The binder covers one face of a Regulator of ribonuclease activity B domain-containing protein from Gammaproteobacteria. This face consists mainly of a long helix, the end of another helix and an adjoining loop. The long helix presents acidic side chains near its start, a hydrophobic patch in the middle and basic side chains farther along.

Target sequence: MDFPKTDDGEILREMHQAGINLSATHNIDFFINFGKKKDAEKMQAEVESNGTEGRFALDENETHDGWVLCCTIAMIPRHDDIIEVERAFDKVAATHQGESDGWGMLQPEG

The binder is a nanobody (VHH) of 124 residues, numbered sequentially along the chain rather than by an antibody scheme.

Starting design: QVQLQQSGGGLVQAGGSLRLSCAASGRTGSIRSVGWFRQAPGKEREFVGGIYLRVNVITYADSVRGRFTISRDDAKATVYLQMNSLKPEDTAVYYCATNLGRYLDISSLDADIWGQGTQVTVSS

Predicted complex (target, then binder):
């Protein structure tokens, strides 16, 4: 199976090599970083009020100097769909002093 | 291919409301996002707001946030721009646009397909 030569394509290749069925629906986590909790809360409120797909959770980052808003979406992880979601969240995050910071499959299938 | 047909413009007094429509036809399944833009006389075309359809993510330019709302009707392949609390500075030709090519920003002025434009005039 061939994968695009992008950072996202590398992640998909690694998932495939680990035995993950990329043609099935998985819970995909998208991460958005913020320096201030209030900015993350504003983005979360905006996207939830607009009916954005997915479940949002806000947590302090591992080094305790920032905040991570995580959006979990049940989706088939196609390369083009992953890029679209990352761009969509980065666009909204930029208006709240945040920045998208990749994606992964960090949770068991629900 | 894909075509975007606009409607809904007009003349309104300040404080009034208008709803613009952007109806897609052709291979509408290829549409991933719709952006709204406007161009006032003597000014550059500017991004107003847009919607990423897969995940229903909606974003707005600061100048219209809180006053404009984007919505969709998938059965009609149509995206709407509801404009409330209109100001004279909102006077412009409004365009909807979509990208068929991958990796283009929703706010890009190099969008692949553009609607024909709709005049909105807000009098004081």
């Amino acid at each position: 199976m061939d994968f695009p030569k992008t950072d996202d394509g590398e992640i998909l290749r690694e998932m495939h090599q680990a035995g993950i069925n990329l043609s099935a629906t998985h819970n995909i986590d998208f991460f958005i970083n913020f320096g201030k909790k209030k900015d993350a809360e504003k983005m979360q409120a905006e996207v939830e009020s607009n009916g954005t797909e997915g479940r949002f959770a806000l947590d302090e980052n591992e080094t305790h100097d920032g905040w991570v808003l995580c959006c979990t979406i049940a989706m088939i992880p196609r390369h083009d769909d992953i890029i679209e979601v990352e761009r969509a969240f980065d666009k909204v995050a930029a208006t709240h002093q945040g920045e998208s910071d990749g994606w992964g499959m960090l949770q068991p299938e629900g | 291919q894909v075509q975007l047909q606009q409607s809904g413009g007009g003349l309104v007094q300040a404080g009034g409301s208008l709803r613009l429509s952007c109806a897609a036809s052709g291979r509408t399944g290829s549409i991933r996002s719709v952006g709204w833009f406007r161009q006032a006389p003597g000014k550059e075309r500017e991004f107003v707001g847009g919607i990423y359809l897969r995940v229903n993510v909606i974003t707005y330019a600061d100048s219209v946030r809180g006053r404009f709302t984007i919505s969709r009707d998938d059965a009609k392949a149509t995206v709407y721009l509801q404009m409330n609390s209109l100001k004279p500075e909102d006077t412009a030709v409004y365009y909807c646009a979509t990208n068929l090519g991958r990796y283009l920003d929703i706010s890009s002025l190099d969008a692949d397909i553009w609607g024909q434009g709709t005049q909105v005039t807000v009098s004081s």

No experiment stands behind the structures or binding outcomes here; all are predictions.

At the start, the binder's R32 in CDR1 and R102 in CDR3 pair with the target's acidic D80, D81 and E84. CDR2 lies over the target's V85, A88 and F89 and hydrogen-bonds to its G51–E53 loop. CDR3 also reaches the target's R87 and K91, and framework residue R65 pairs with the target's E46. Every mutation is in the binder, and each design is compared with the best up to that point, called the working design.

Computed against the starting design, Y103K with S107T is negative for binding. In CDR3, Y103 rests against the target's H79, I83 and R87, with a backbone hydrogen bond to R87, while S107 hydrogen-bonds to the target's K91. The mutant cannot be placed reliably on the target. A lysine near R87 may be repelled, but either mutation could be responsible, and neither is kept.

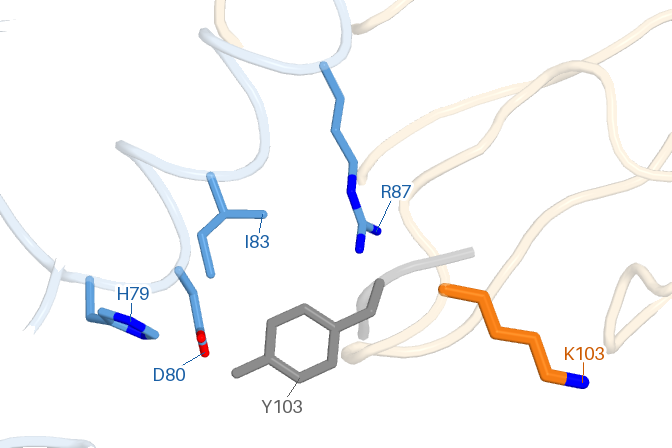
Y103K laid onto the earlier design's pose near target H79, D80, I83 and R87, with the old side chain gray, the new one orange and target residues blue. Each close-up shows one of several predicted models, with close polar atoms joined by dashes; the text follows the consensus of the predictions, so the two can differ.

Here is what V55I does in CDR2: it leaves predicted affinity about unchanged. V55 touches the target's V85 and makes a backbone-to-backbone hydrogen bond with its E53. Isoleucine keeps both and adds packing against E53 and F89. The extra carbon fits this hydrophobic patch but brings no clear benefit here, so valine stays.

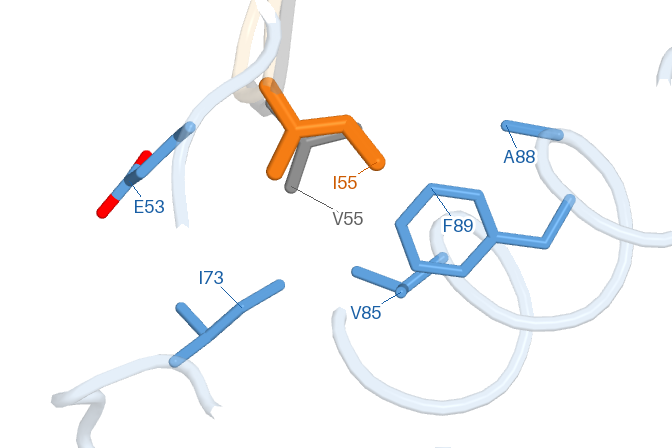
V55I beside target E53, I73, V85, A88 and F89.

After R54T, the predicted affinity for the target is lower. R54, also in CDR2, forms a salt bridge with the target's E53, and with threonine there is no dependable model of the complex. The short polar side chain may offer too little in exchange for arginine's charge and reach. The working design keeps R54.

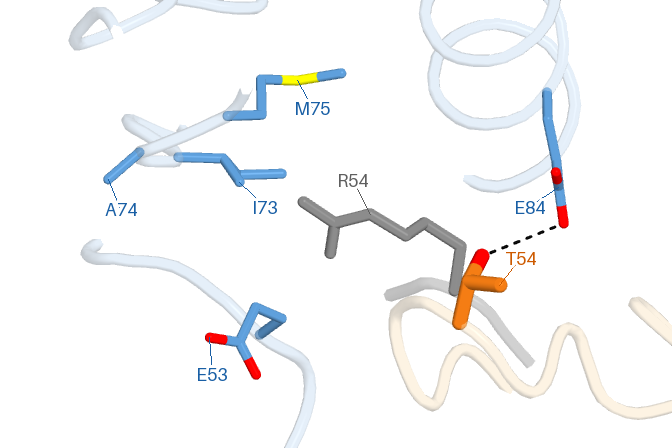
R54T with target E53, I73, A74, M75 and E84.

After R32K and R54I together, the binder is expected to be roughly at parity with the working design. R32 bridges to the target's D81 and E84, whereas lysine bridges only to D81 and rests against E84. I54 gives up the E53 salt bridge and packs against the target's D81 and V85, and the binder's Y52 gains contact with K91. The E53 bridge therefore looks dispensable, perhaps when packing replaces it, though the two mutations could be offsetting each other. The pair is not carried forward.

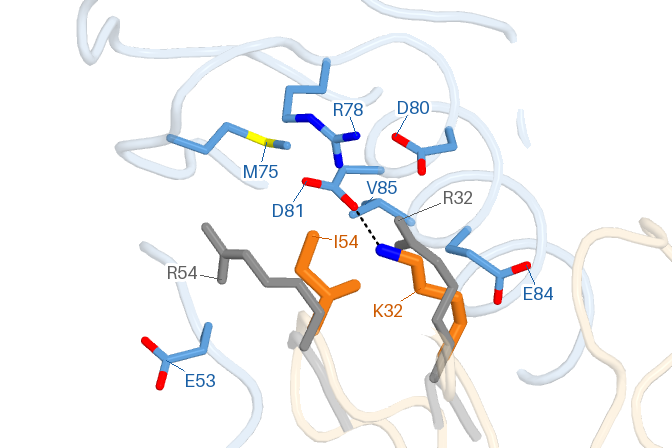
R32K and R54I among target E53, M75, R78, D80, D81, E84 and V85.

The pair L53I and D105L, when modelled, greatly impairs binding. The binder's L53 in CDR2 only grazes the target's E84, while D105 in CDR3 forms a salt bridge with the target's K91. The mutant has no trustworthy bound position. Losing that charge pair is the more obvious suspect, although a contribution from L53I cannot be excluded. Both are dropped.

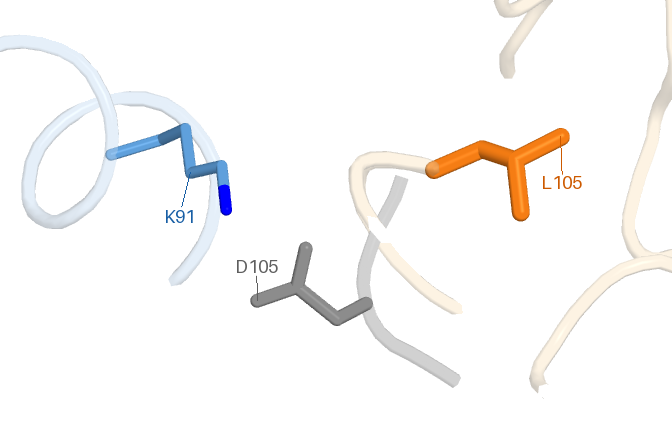
D105L laid onto the earlier design's pose next to target K91.

With Y52R in place, predicted binding is far weaker than for the working design. The binder's Y52 in CDR2 lies against the target's A88, whose small side chain leaves room for a ring. Arginine yields no reliable complex. It probably covers the alanine less well and brings positive charge too near the target's R87 and K91, so tyrosine stays.

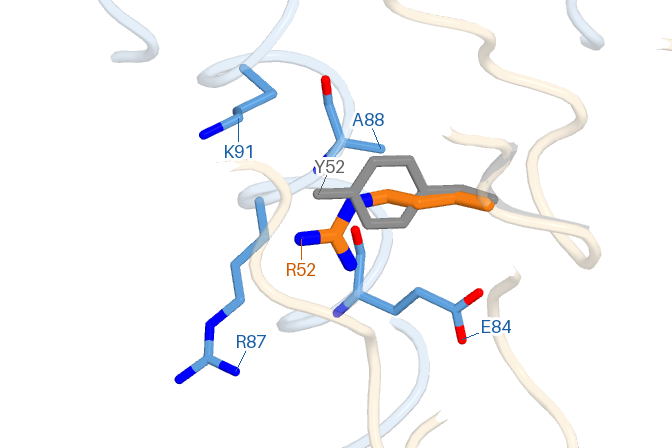
Y52R laid onto the earlier design's pose near target E84, R87, A88 and K91.

Computed against the working design, S107D is positive for binding. The serine's hydrogen bond to the target's K91 becomes a salt bridge, and charge complementarity is the likely source of the gain. Elsewhere, the binder's R32 picks up a salt bridge to D80 and its Y52 meets E84. S107D enters the working design.

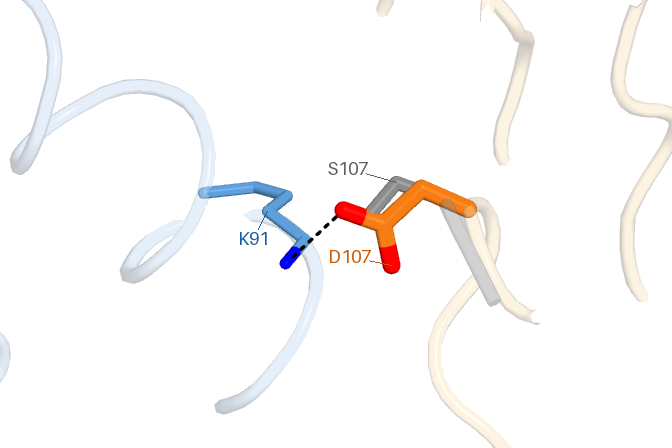
S107D beside target K91.

Here is what D107L does: it sharply lowers predicted affinity. Leucine is close to aspartate in size but can neither pair with the target's K91 nor hydrogen-bond to it through its side chain, and the modelled binder finds no convincing placement. This suggests that the polar group matters more than filling the space. D107 is retained.

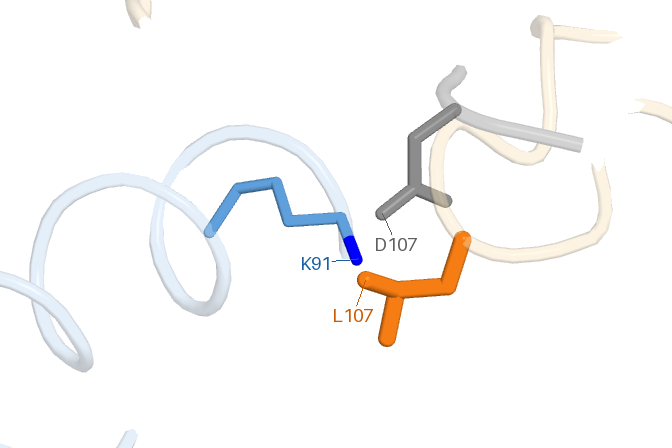
D107L laid onto the earlier design's pose beside target K91.

After D105F, the predicted affinity is much lower. In the working design, D105 is only in marginal contact with the target's R87 and K91, yet with phenylalanine the bound arrangement becomes uncertain. Such light contacts do not explain a loss this large. The acid may act at a distance on these basic residues, or the ring may not fit. Aspartate stays.

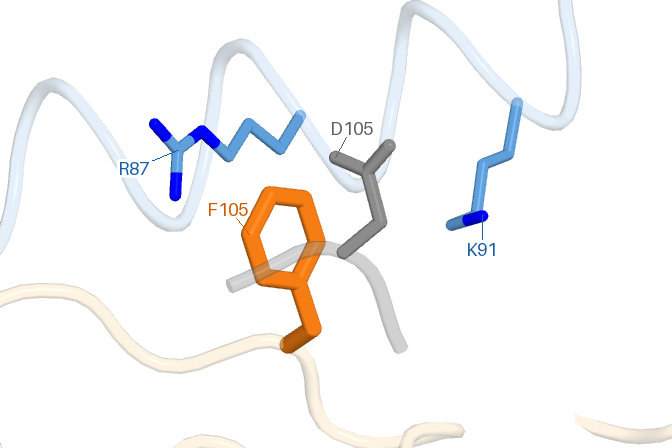
D105F near target R87 and K91.

After D105E, the binder is predicted to be on a par with the working design. The longer acid turns those marginal contacts into salt bridges with the target's R87 and K91. Since this brings no clear gain, having negative charge here may count for more than its exact reach. The mutation is not adopted.

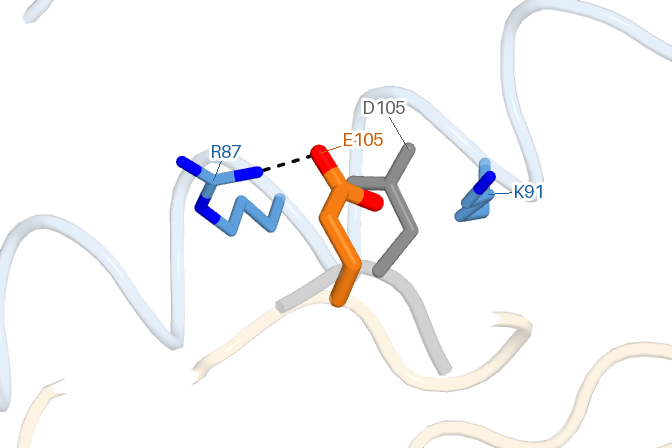
D105E with target R87 and K91.

V55I, now modelled alongside D107, improves binding to the target. As before, isoleucine preserves the backbone bond to the target's E53 and the contact with V85, and adds packing against E53 and F89. The binder's R32 trades a salt bridge to D80 for one to E84, and its Y103 loses a hydrogen bond to D80. Fuller coverage of the hydrophobic patch plausibly helps, but the same local contacts gave no gain earlier, so the benefit may depend on the rest of the binder. V55I joins the working design.

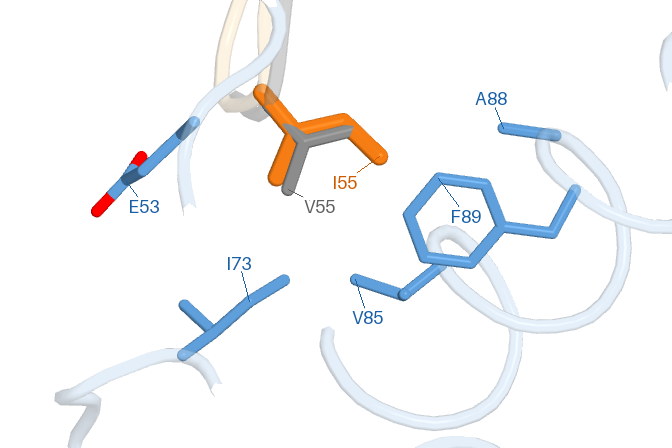
V55I with target E53, I73, V85, A88 and F89.

With Y103A in place, predicted binding is about the same as for the working design. Removing the ring costs a hydrogen bond and packing with the target's H79, but alanine still touches I83 and keeps the backbone bond to R87. The binder's N56 also gains contact with G51. The ring appears to contribute little overall, and Y103A is not taken up.

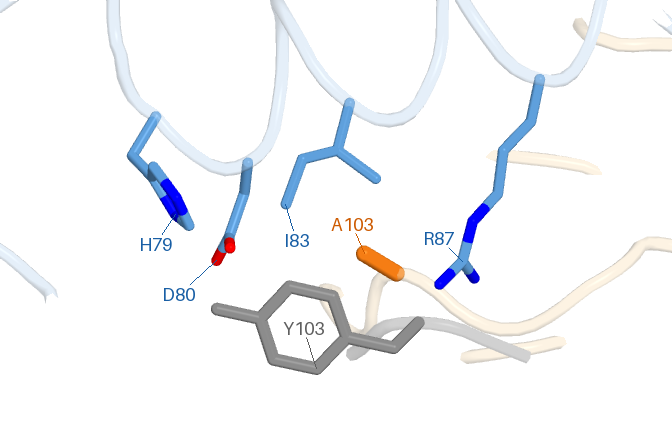
Y103A near target H79, D80, I83 and R87.

Computed against the working design, D105S is strongly negative for binding. D105 by now bridges to the target's R87 and K91 and also lies against K91, whereas serine scarcely reaches the lysine. A new contact between the binder's Y103 and R87 does not compensate. Serine is small and polar, so bulk or hydrophobicity alone cannot account for the losses at this position. The missing negative charge fits them all, and D105 stays.

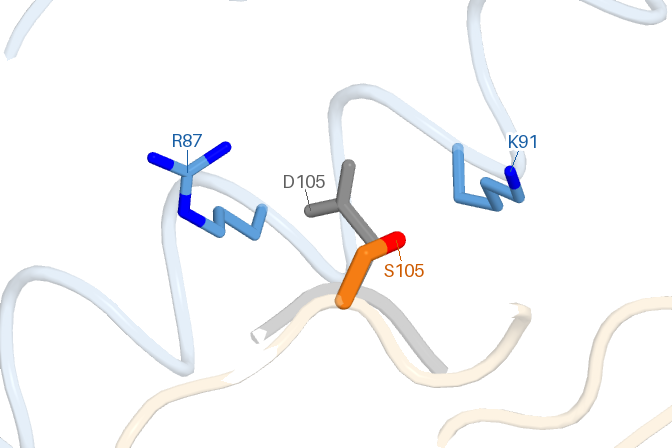
D105S near target R87 and K91.

Here is what L104Q does in CDR3: it keeps predicted affinity about where it is. Leucine only brushes the target's R87, and glutamine makes no consistent contact. The position seems peripheral enough to accept either a hydrophobic or a polar side chain. The working design keeps leucine.

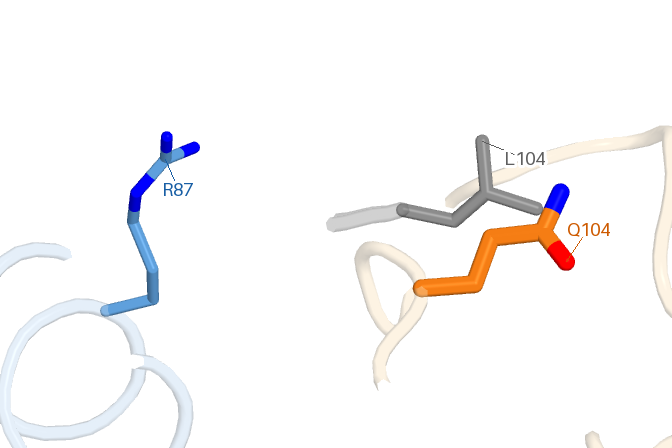
L104Q near target R87.

After Y103R, the predicted affinity for the target is lower. Tyrosine's contacts with the target's H79, I83 and R87 disappear, and arginine forms no lasting replacement, although the binder's R54 gains contact with M75 and its N56 with G51. Since alanine is tolerated, the missing ring is an unlikely cause. Repulsion from R87 is more plausible, and would also fit the earlier design containing Y103K. The arginine is not kept.

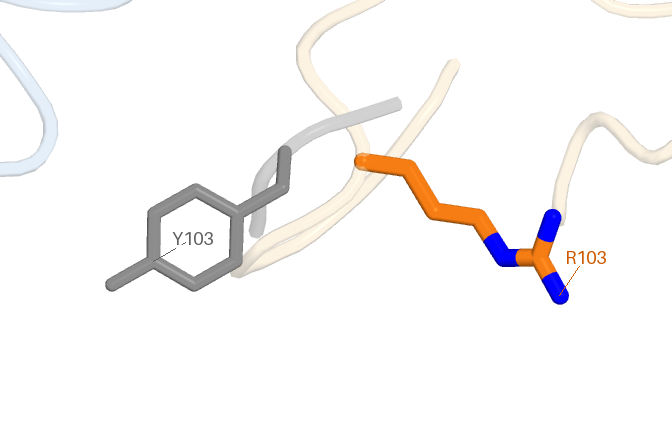
Y103R, with the old binder laid onto the new pose and no target residue close enough to be drawn.

After R54L and N56Q in CDR2, the binder is expected to show a gain in affinity over the working design. R54 at this stage rests against the target's D81 with no salt bridge to E53, and leucine preserves that packing. Q56 keeps asparagine's hydrogen bonds with the target's N50 and T52 but loses the one to the G51 backbone. The binder's I55 now also reaches I73, while V57 loses its contact with T52 and D105 its packing against K91. A better seating of CDR2 on the hydrophobic patch may explain the gain, but it cannot be assigned to either mutation alone. Both enter the working design.

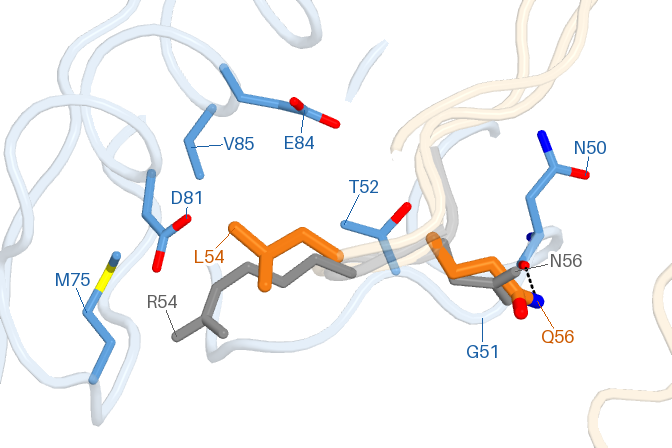
R54L and N56Q among target N50, G51, T52, M75, D81, E84 and V85.

D107Y, when modelled, severely impairs binding to the target. Tyrosine still lies against the target's K91, but the salt bridge is gone. Together with the results for serine and leucine, this suggests that K91 favors a charged partner and that packing is a poor substitute. D107 remains.

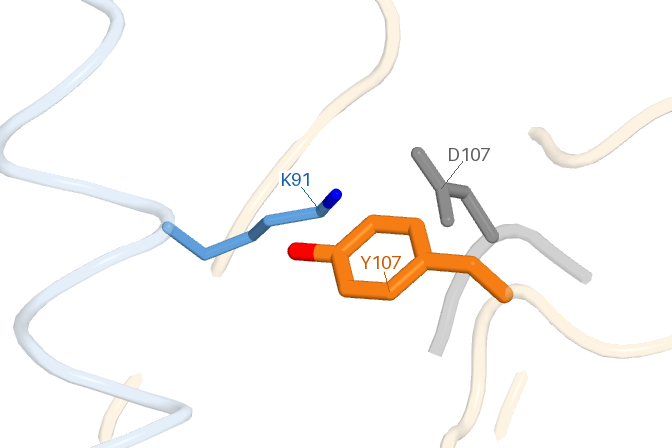
D107Y beside target K91.

With I58L in place, predicted binding is about the same as for the working design. Both side chains at this CDR2 position lean on the target's N50. The contact appears insensitive to where the side chain branches, and isoleucine stays.

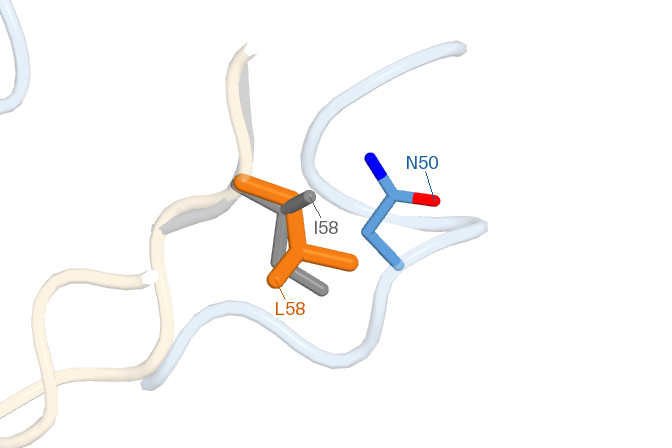
I58L beside target N50.

Computed against the working design, Y103E is positive for binding. Tyrosine packs against the target's I83 and R87 and bonds to R87 through its backbone, whereas glutamate holds no persistent contact. Its neighbors in the binder take over: Y52 and D105 pack against R87, and R102 gains a backbone hydrogen bond to it. Longer-range attraction to R87, or a resettling of CDR3, may be responsible. A charge effect would fit the series here, with glutamate favorable, alanine neutral and the basic variants unfavorable. Y103E is carried forward.

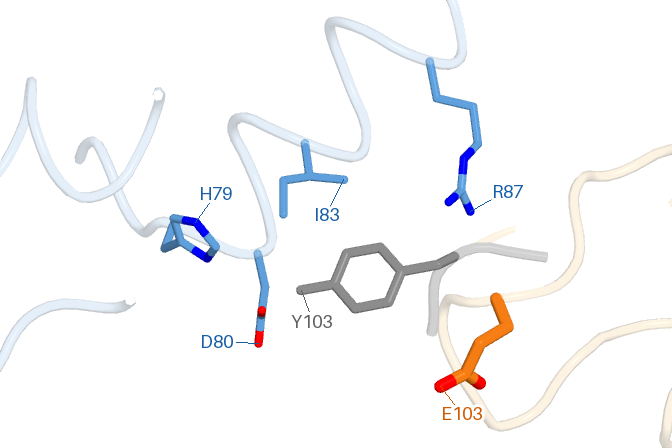
Y103E near target H79, D80, I83 and R87.

This last working design is the best overall. It carries R54L, V55I, N56Q, Y103E and S107D, has a confidently modelled interface and is predicted to bind far better than the starting design.

Final design: QVQLQQSGGGLVQAGGSLRLSCAASGRTGSIRSVGWFRQAPGKEREFVGGIYLLIQVITYADSVRGRFTISRDDAKATVYLQMNSLKPEDTAVYYCATNLGRELDIDSLDADIWGQGTQVTVSS

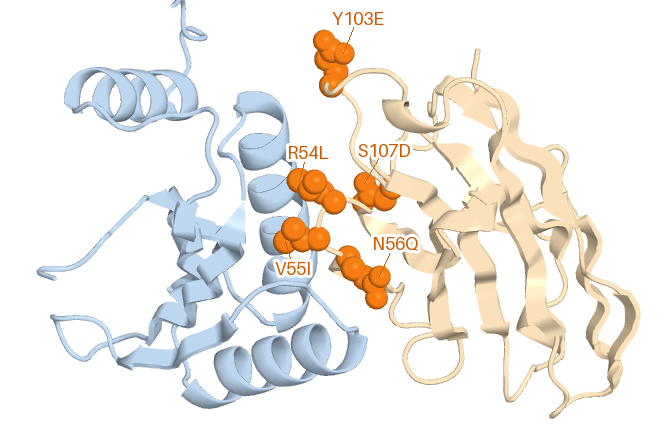
The whole final complex, with the target pale blue, the binder pale orange and the side chains that differ from the start shown as orange spheres.

The predictions favor a binder that matches each part of the long helix. The clearest preference is at the target's R87 and K91, which call for acids in CDR3: aspartate or glutamate at binder position 105, aspartate at 107 and glutamate at 103. At the acidic end, the target's D80, D81 and E84 pair with the binder's R32 and R102, although the need for those charges is not tested directly.

Between these ends, the target's V85, A88 and F89, with I73 nearby, favor hydrophobic cover from the binder's Y52, I55 and V57. Leucine at 54 and glutamine at 56 are favored as a pair, and CDR2 retains hydrogen bonds to the target's N50, T52 and E53 that involve backbone atoms. Binder positions 58 and 104 tolerate the substitutions tried. The changes the predictions argue against are uncharged replacements for the acids at 105 and 107, basic side chains at 52 or 103, and threonine at 54.